Sequence changes in an antibody Fv modelled against FliW

The target was the flagellar assembly factor FliW from Clostridium botulinum: MKLNTKYHGCIEYEEKDVIYFQKGIPGFEELNKFIIFPVEDNEVFLVFHSIENEDIGIIVTSPFNIENNYEIQLEEEQITNLKLQDEKDALVLNTVTLDSDIDKITVNLRAPIIINIKEKIGEQIIINSDKYKVKHSLFKEEA

The starting binder was an antibody Fv: VH: QVQLVQSGAEVKKPGASVKVSCKAFGYTSTNVLMHWVRQAPGQGLEWVGWIFLGSSITNYAQKFQGRVTMTRDTSISTAYMELSRLRSDDTAVYYCARGDEFQATFSIWGQGTMVTVSS VL: DIQMTQSPSSVSASVGDRVTIACRASESVFFFLNWYQQRPGKAPQLLIYAAKRLASGVPSRFSGSGSGTDFTLTINSLQPEDFATYYCQQYFITPRTFGGGTKLEIK

The two are predicted to dock like this:
């Protein structure tokens, strides 16, 4: 199967690599099917892309590349809906807002995307806590 | 956990090609970059390139552009690296390496494949 | 391409010593830096990722520090099994590049 993306070329994918979001994602609740692939010149960033809308691709990154102490406590309902049986089956990705000024590039630590990598299902959740920022500076070292 | 097993050692003449295989055992997601790294005898590590197993996207170090081809067969969980127009300075151990899904680390390495290029 | 420079190229030390290995990038790689250990005849193994995070199963005597262009691997209380060559690697920009290696020899 092929996806003609606006900014990332033509991407081949297989049905088994499609990740299902029953609720979609905030702002795109009607989009239920996504794939993930690397950014061509950079391995830190990934593209989280709709296969249902060629214009909708979101830059994401792993929190393990950014924040040593990033923690997510999933509610029982979320664990059940994602069919999570083992913590290692949960992939966590955070959306990135790019800027031409590298100091202004931010990552949203308040709204992680959680994926069950075995079941190929996911959900974007919102952390209801002041602990994490929506606009966490990615490349600035904080003291 | 995932193990990577590579094909056996090869002896080649200059001008030939070699194709090294790297088979994954255990959990075999395609949401992974498979990297190839080589090490000439007594020398350091040199990155050759990567292939994204999900879509066959590749990225090669400029030094190998035009001589290296990376492919995969997801039905048998195997990645391949082919290096053509071999020279004596291509003599090296060739490793495949990957991380867990979308991790940028090489936490999982194959055992290496010695490729010797001699006249 | 980002050049990675390690120093020293080799070091000789005794069991129990503290050893420090430096790695410098030709331009900022922020914190996107790995450290690998390679024992003779073996594949490399990941020690440190994201400049300072220990990989699973790595003893706490290993630590990483730094960001931007200057990075350090420290081995506290050197053990006999730490005899190996150590490599830094940046993963910020393709192509990935390794330092030249630091060979640690036990006196």
């Amino acid at each position: 199967m092929k996806l003609n993306t606006k900014y990332h070329g033509c991407i081949e994918y297989e049905e088994k690599d499609v990740i299902y979001f029953q609720k979609g994602i905030p702002g795109f609740e009607e989009l239920n099917k996504f794939i993930i692939f690397p950014v061509e010149d950079n391995e830190v960033f990934l593209v989280f892309h709709s296969i249902e809308n060629e214009d909708i691709g979101i830059i994401v990154t792993s929190p393990f590349n950014i924040e040593n102490n990033y923690e997510i406590q999933l509610e029982e309902e979320q664990i059940t809906n994602l069919k999570l049986q083992d913590e290692k089956d949960a992939l966590v990705l955070n959306t990135v807002t790019l800027d031409s000024d590298i100091d202004k590039i931010t990552v949203n630590l308040r709204a992680p995307i959680i994926i069950n990598i075995k079941e190929k299902i996911g959900e974007q959740i919102i952390i209801n806590s002041d602990k994490y920022k929506v606009k966490h500076s990615l490349f600035k070292e904080e003291a | 956990q995932v193990q990577l097993v590579q094909s056996g050692a090869e002896v080649k003449k200059p001008g030939a090609s070699v194709k090294v295989s790297c088979k994954a055992f255990g959990y075999t997601s395609t949401n992974v970059l498979m990297h190839w790294v080589r090490q000439a005898p007594g020398q350091g590590l040199e990155w050759v390139g990567w292939i994204f197993l999900g879509s066959s996207i590749t990225n090669y170090a400029q030094k190998f552009q035009g001589r290296v081809t990376m492919t995969r067969d997801t039905s048998i969980s195997t990645a391949y690296m082919e290096l053509s127009r071999l020279r004596s300075d291509d003599t090296a151990v060739y490793y495949c390496a990957r991380g867990d899904e979308f991790q940028a680390t090489f936490s999982i390495w194959g055992q290496g494949t010695m490729v010797t290029v001699s006249s | 391409d980002i050049q990675m420079t390690q120093s020293p190229s080799s070091v000789s030390a005794s069991v129990g010593d503290r050893v420090t290995i430096a790695c410098r990038a030709s331009e900022s790689v922020f914190f996107f830096l790995n450290w690998y250990q390679q024992r003779p005849g073996k594949a490399p193994q990941l020690l440190i990722y994201a400049a300072k995070r220990l990989a699973s199963g790595v003893p706490s005597r290993f630590s990483g520090s730094g960001s931007g262009t200057d990075f350090t691997l420290t081995i506290n209380s050197l053990q006999p099994e730490d005899f190996a060559t150590y490599y830094c690697q940046q993963y910020f920009i393709t192509p990935r590049t390794f330092g030249g290696g630091t060979k640690l020899e036990i006196k």

The site centred on an acidic FliW loop, E40 to V44, where E43 formed a salt bridge with light-chain R96 and a hydrogen bond with heavy-chain W50. The heavy chain covered a hydrophobic surface comprising target I36, F37, P38, L46, L91 and I117, while light-chain phenylalanines lay against target V44, N65, I102 and F139. Numbering is sequential along each chain, and residues without a chain label belong to FliW. The structures and the effect of each swap were inferred from computational predictions, not measured.

The first candidate combined heavy-chain Y27->L, S55->R and N59->R with light-chain T94->N. With these swaps in place, the binder was predicted to fall far below the starting baseline. Heavy-chain S55 had rested against E12, and heavy-chain N59 had hydrogen-bonded to the E40 backbone. Arginines might seem suited to these acidic neighbours, but the variant could not be placed reliably, leaving the cause unknown.

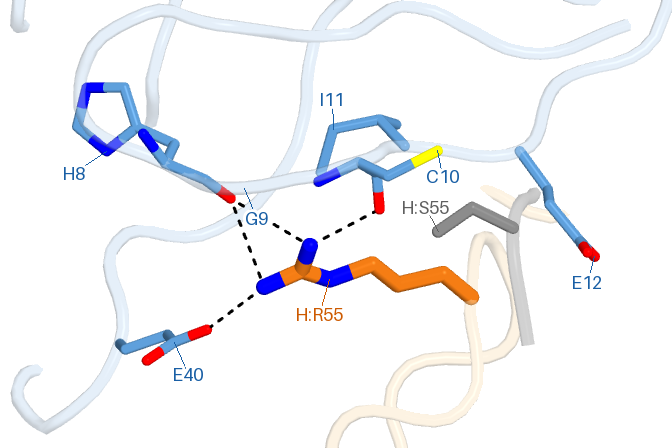
Heavy-chain S55->R near target I11, E12 and E40, with the old side chain gray, the new one orange and target residues blue. Only one of the repeated predictions is pictured each time, with dashes for its possible hydrogen bonds; the discussion ignores those that don't recur across predictions.

Per the model, heavy-chain G54->N and E101->I with light-chain K52->N probably lowered affinity sharply. No dependable arrangement emerged. The light-chain swap removed the charge that had paired with E141, and a side chain at heavy-chain position 54 may have crowded a turn near E12, Y13 and D17.

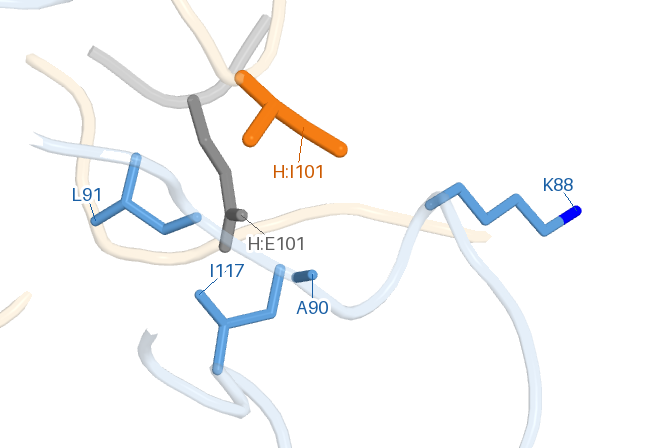
Heavy-chain E101->I near target K88, L91 and I117, with the old binder laid onto the new pose.

Against FliW, the candidate with heavy-chain S29->Q and H35->A and light-chain F92->Q performed far worse than the baseline in the prediction. Both heavy-chain positions had only grazed the target, whereas light-chain F92 had lain against F139. Trading that ring for a polar amide may have been costly, although the new contacts were too uncertain to interpret.

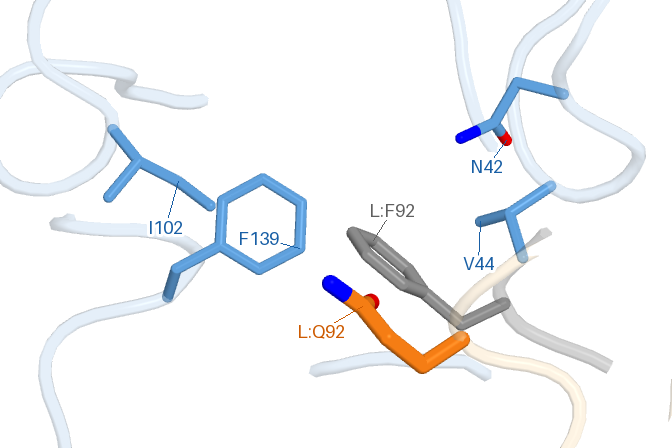
Light-chain F92->Q near target N42, V44, I102 and F139.

The variant carrying heavy-chain S55->Y, E101->Y and Q103->W with light-chain R96->Y was expected to bind far more weakly. It brought bulky rings to the interface and removed the salt-bridge partner of E43. Without a credible pose, crowding could not be distinguished from the loss of charge.

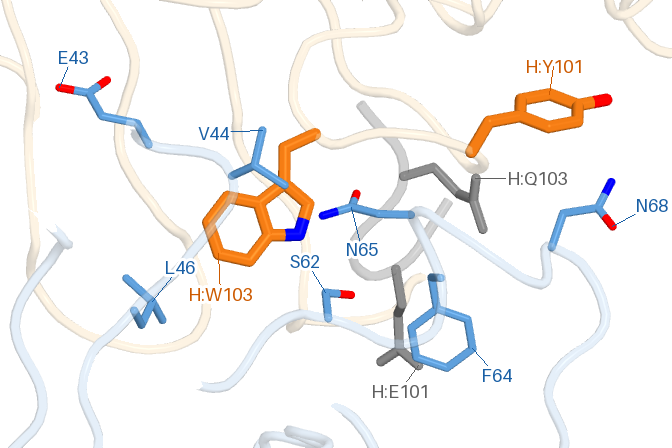
Heavy-chain Q103->W and E101->Y near target E43, S62, F64 and N65, with the old binder laid onto the new pose.

With heavy-chain S29->Q and F52->A and light-chain F32->L and F92->Y in place, the binder was predicted to underperform the baseline severely. Heavy-chain F52 had covered F37 and P38, and light-chain F32 had spanned V44, N65 and F139. Shrinking both plausibly left gaps, but the new placement was unreliable.

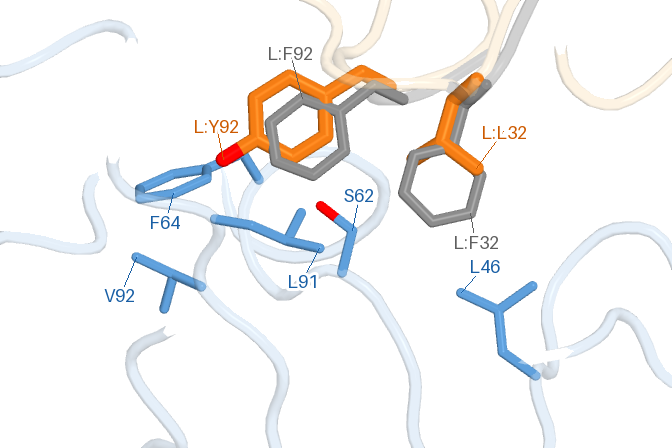
Light-chain F92->Y and F32->L near target L46, F64 and L91, with the old binder laid onto the new pose.

According to the model, heavy-chain T30->D and F102->L with light-chain F32->L and R53->S probably caused a large drop in affinity. Heavy-chain T30 had hydrogen-bonded to D17, which an aspartate could repel. The other swaps shortened side chains that had reached the hydrophobic surface, F139 and the loop at E67 and N68. The modelled complex was too uncertain to show which mattered.

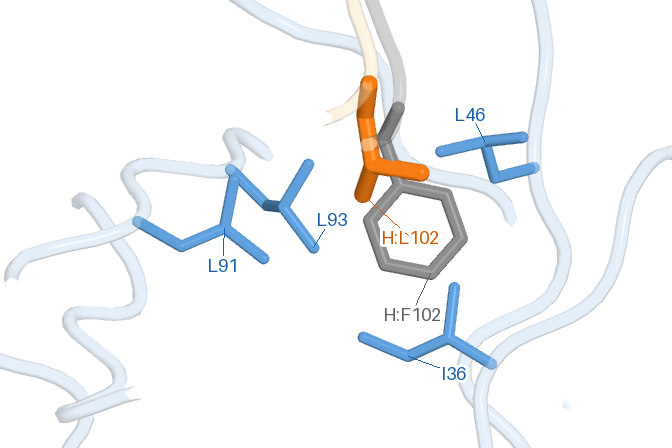
Heavy-chain F102->L near target I36, L46, L91 and L93.

Against the target, heavy-chain F52->Y alone was computed to perform far worse than the baseline. The swap added only a hydroxyl to the ring lying on F37 and P38, yet the binder no longer had a well-defined position. Burying a hydroxyl without a partner is costly, but no contacts were available to test that explanation.

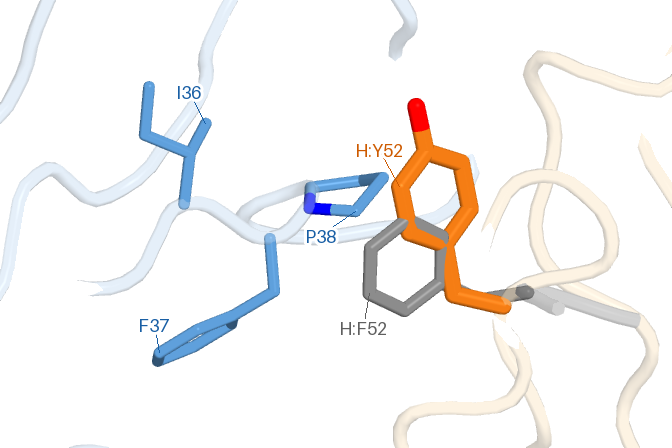
Heavy-chain F52->Y beside target I36, F37 and P38.

The candidate joining heavy-chain F52->Y to light-chain R53->N and Y91->G probably bound worse, as modelled. Here the new tyrosine hydrogen-bonded to the I36 backbone and still touched P38. However, light-chain N53 lacked the arginine's hydrogen bonds to E67 and N68, and light-chain G91 scarcely reached V44. Heavy-chain hydrogen bonds to E14 and D17 also disappeared. The starting design remained the baseline.

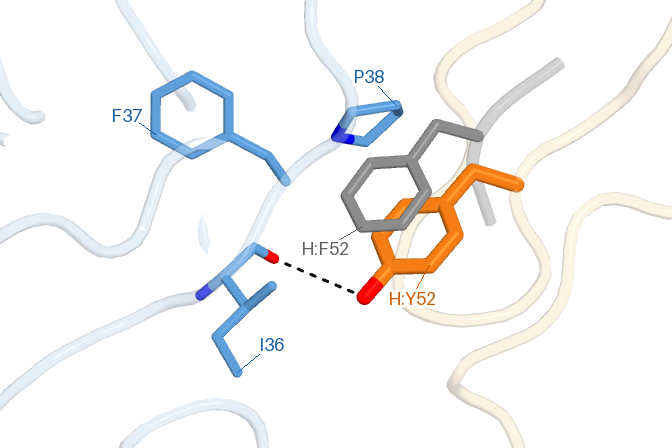
Heavy-chain F52->Y with target I36, F37 and P38.

With heavy-chain N31->F, F52->Y and E101->N and light-chain T94->S in place, the binder was predicted to outperform the baseline by a wide margin, and all four swaps were carried forward. Heavy-chain N31 had hardly met the target, but the phenylalanine settled among I19, I36, L91, I117 and K120, a largely nonpolar patch suited to a ring. Heavy-chain Y52 bonded to the I36 backbone while retaining F37 and P38, and heavy-chain N101 made only marginal contact. Light-chain S94 kept the backbone bond to D41 and added hydrogen bonds to E43 and the E40 backbone. Filling the nonpolar patch was a plausible source of the gain, though it was not tested separately.

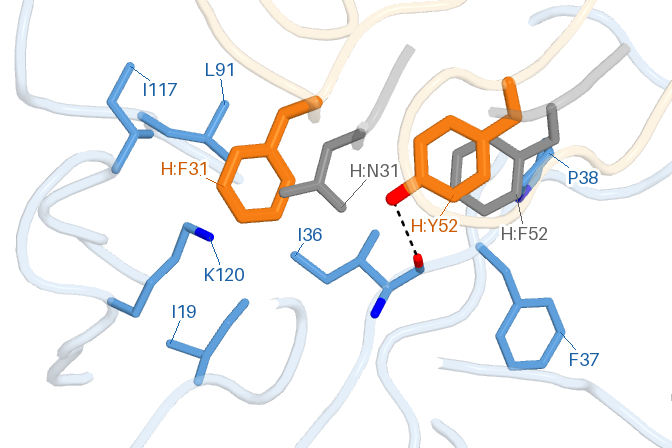
Heavy-chain N31->F and F52->Y among target I19, I36, F37, P38, L91, I117 and K120.

Per the model, heavy-chain S56->G probably raised affinity slightly, and it joined the baseline. Neither residue contacted FliW consistently, and neighbouring heavy-chain I57 lost touch with P38, so the contacts did not explain the gain. Glycine may have eased the conformation of the loop.

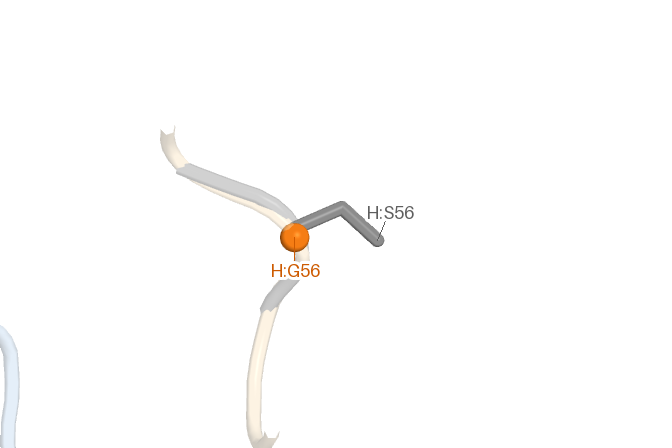
Heavy-chain S56->G, with no target residue close enough to be drawn.

Against FliW, the candidate with heavy-chain Y27->E and F102->Y and light-chain I93->M and S94->Y was predicted to perform far worse. In the baseline, heavy-chain Y27 had lain against K88, I117 and K118 and hydrogen-bonded to D89 and the K88 backbone. Glutamate kept none of this despite the nearby lysines, suggesting that the ring and hydroxyl suited this spot better than a negative charge. Heavy-chain Y102 lost I36, while light-chain M93 stayed peripheral. Light-chain Y94 spread across the acidic loop, but heavy-chain W50 lost its bond to E43.

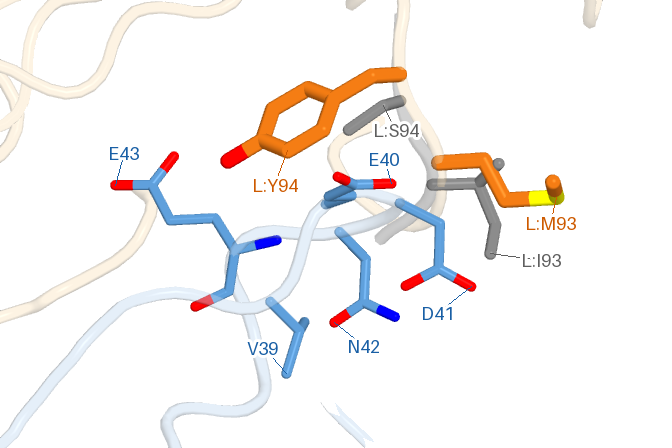
Light-chain S94->Y and I93->M beside the target segment from V39 to E43.

The variant with heavy-chain F31->D and G54->E and light-chain F92->L was expected to bind less well. It adopted a different pose, with heavy-chain D31 beside I102 and light-chain L92 on L91 instead of F139. Heavy-chain E54 found no lasting partner. A carboxylate probably suited neither the nonpolar patch that heavy-chain F31 had filled nor the neighbourhood of D17.

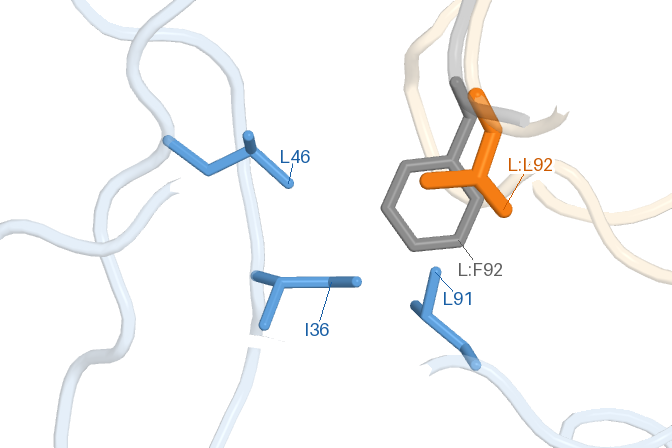
Light-chain F92->L near target I36, L46 and L91, with the old binder laid onto the new pose.

With heavy-chain L33->K and S55->L and light-chain R96->L in place, the binder was predicted to outperform the baseline, and it became the new one. Heavy-chain K33 preserved the contact with P38 and formed a salt bridge to E43, while light-chain L96 gave up that bridge but still touched the glutamate. The positive partner of E43 had thus moved between chains. Heavy-chain L55 lay against Y13 and D17, where serine had merely brushed E12. Either the relocated charge or the added packing could have helped.

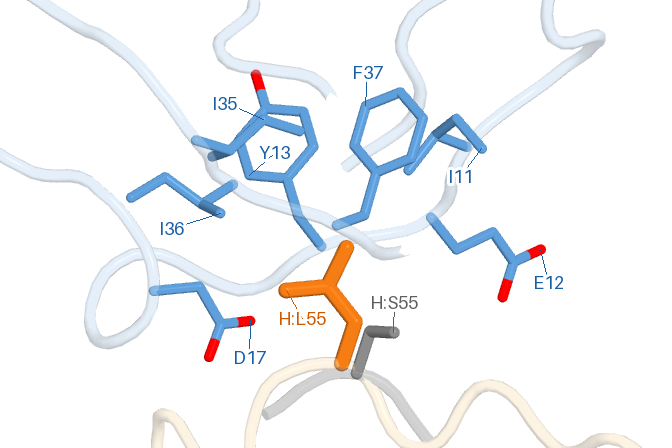
Heavy-chain S55->L near target E12, Y13, D17 and F37.

By the model's estimate, heavy-chain K33->F with light-chain R53->N, Y91->G and F92->Y probably left affinity about unchanged, and the baseline stood. Heavy-chain F33 exchanged the salt bridge for packing against P38, E43 and L46. The light-chain swaps gave up hydrogen bonds to F64, N65 and I66 but kept contact with F139. The salt bridge therefore appeared dispensable here, perhaps because broader packing compensated.

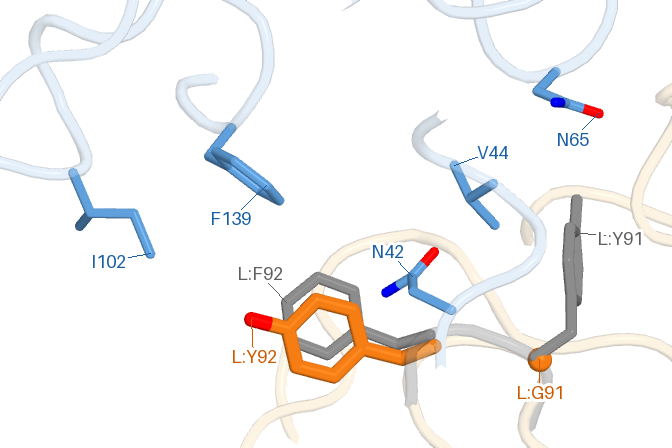
Light-chain F92->Y and Y91->G near target N42, V44, N65 and F139.

Against the target, the light-chain R53->N, Y91->G and F92->L candidate was computed to perform on par with the baseline and was not kept. Light-chain N53 hydrogen-bonded to N68 instead of the F64 and I66 backbone, and light-chain G91 lost N65. Light-chain L92 lost V44 and F139 but retained the backbone bond to E43, which needs no particular side chain. These positions seemed tolerant in this background.

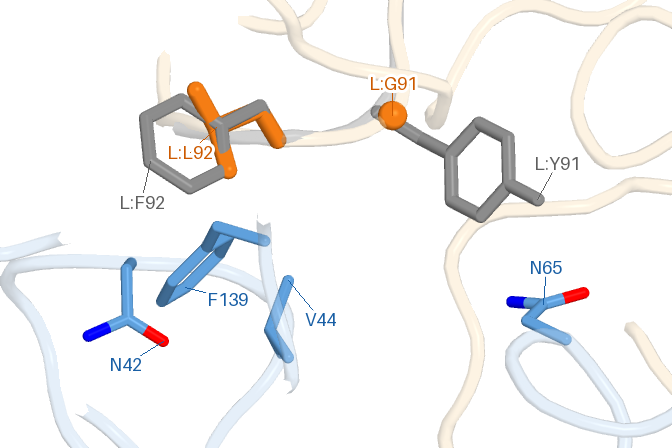
Light-chain F92->L and Y91->G near target N42, V44, N65 and F139.

The variant with heavy-chain F102->L and light-chain R53->S and S94->L was predicted to bind about equally well, leaving the baseline in place. Heavy-chain L102 held L46 but not I36, and light-chain S53 retained only its contact with N68. Light-chain L94 traded a hydrogen bond to E43 for packing against D41 and E43 and a backbone bond to D41. A new bond from heavy-chain H35 to E43 may have offset the loss.

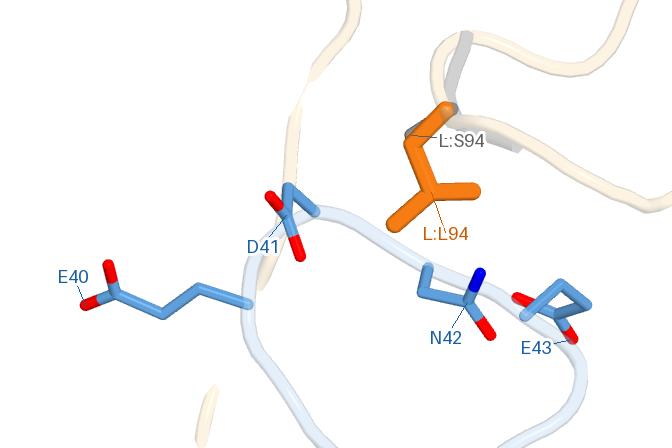
Light-chain S94->L beside target E40, D41, N42 and E43.

With heavy-chain W50->Y, N59->H and F102->I and light-chain Y49->R in place, the binder roughly matched the baseline in the prediction and was not adopted. Hydrogen bonds to E43 and the E40 backbone were lost, as was the light-chain framework contact with F64. Heavy-chain Y50 still covered P38, and heavy-chain I102 met L46 and L91, so the retained hydrophobic packing may have been sufficient.

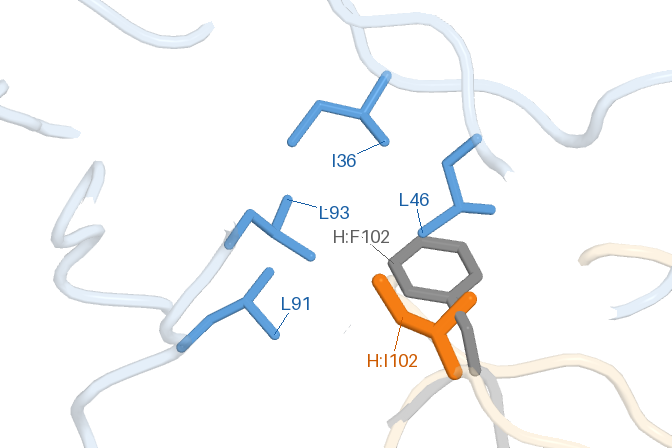
Heavy-chain F102->I near target I36, L46, L91 and L93.

Per the model, heavy-chain T30->L, F31->N and T105->G probably lowered affinity greatly. The pose shifted, with heavy-chain L30 reaching I117 and heavy-chain G105 losing an already faint contact. Heavy-chain N31 bonded to the A90 backbone and touched L91 but left I19, I117 and K120. Heavy-chain Y27 moved from D89, I117 and K118 toward D86. This was consistent with the heavy-chain F31 ring holding its loop in position.

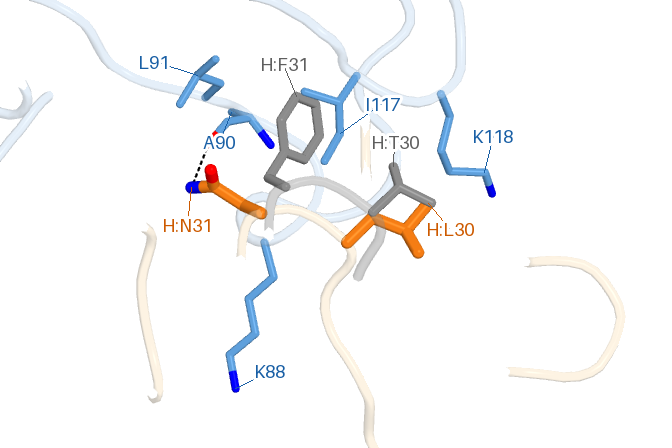
Heavy-chain F31->N and T30->L near target A90, L91 and I117, with the old binder laid onto the new pose.

The best design, predicted to be far better than the start and modelled with a confident interface, carried heavy-chain N31->F, L33->K, F52->Y, S55->L, S56->G and E101->N with light-chain T94->S and R96->L: VH: QVQLVQSGAEVKKPGASVKVSCKAFGYTSTFVKMHWVRQAPGQGLEWVGWIYLGLGITNYAQKFQGRVTMTRDTSISTAYMELSRLRSDDTAVYYCARGDNFQATFSIWGQGTMVTVSS VL: DIQMTQSPSSVSASVGDRVTIACRASESVFFFLNWYQQRPGKAPQLLIYAAKRLASGVPSRFSGSGSGTDFTLTINSLQPEDFATYYCQQYFISPLTFGGGTKLEIK

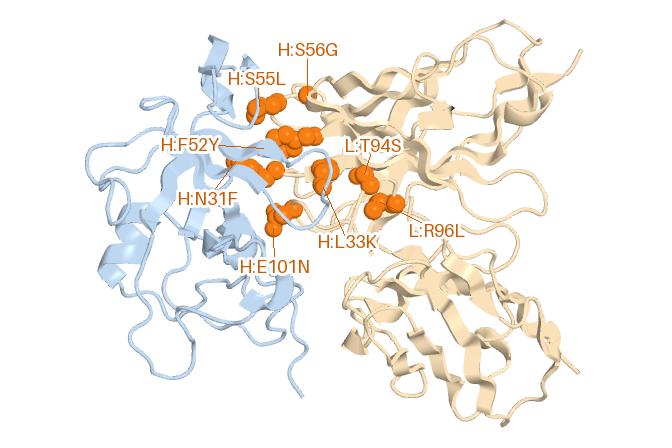
The whole final complex, with FliW pale blue, the binder pale orange and side chains that differ from the start as orange spheres.

Overall, the predictions favored aromatic coverage of FliW's hydrophobic surface, although grouped swaps left most individual contributions uncertain. The apparent anchors were phenylalanine at heavy-chain 31, against I19, L91 and I117, and tyrosine at heavy-chain 27, beside K88 and D89. Heavy-chain 102 accepted phenylalanine, leucine or isoleucine against L46. Heavy-chain 52 suited a ring over F37 and P38, but tyrosine there depended on its companions and was strongly disfavored alone. Leucine at heavy-chain 55 accompanied a gain, and glycine at heavy-chain 56 gave a slight one by itself.

Around E43, the predictions favored lysine or phenylalanine at heavy-chain 33 together with leucine at light-chain 96, and either serine or leucine at light-chain 94. Light-chain F30, F31 and F32 covered F139 and its surroundings, while light-chain 53, 91 and 92 tolerated smaller residues in the improved interface. The changes to avoid, each seen only in combinations predicted to bind worse, were small polar or acidic residues in place of heavy-chain F31, loss of the ring at heavy-chain 27 or light-chain 32, and added negative charge near D17.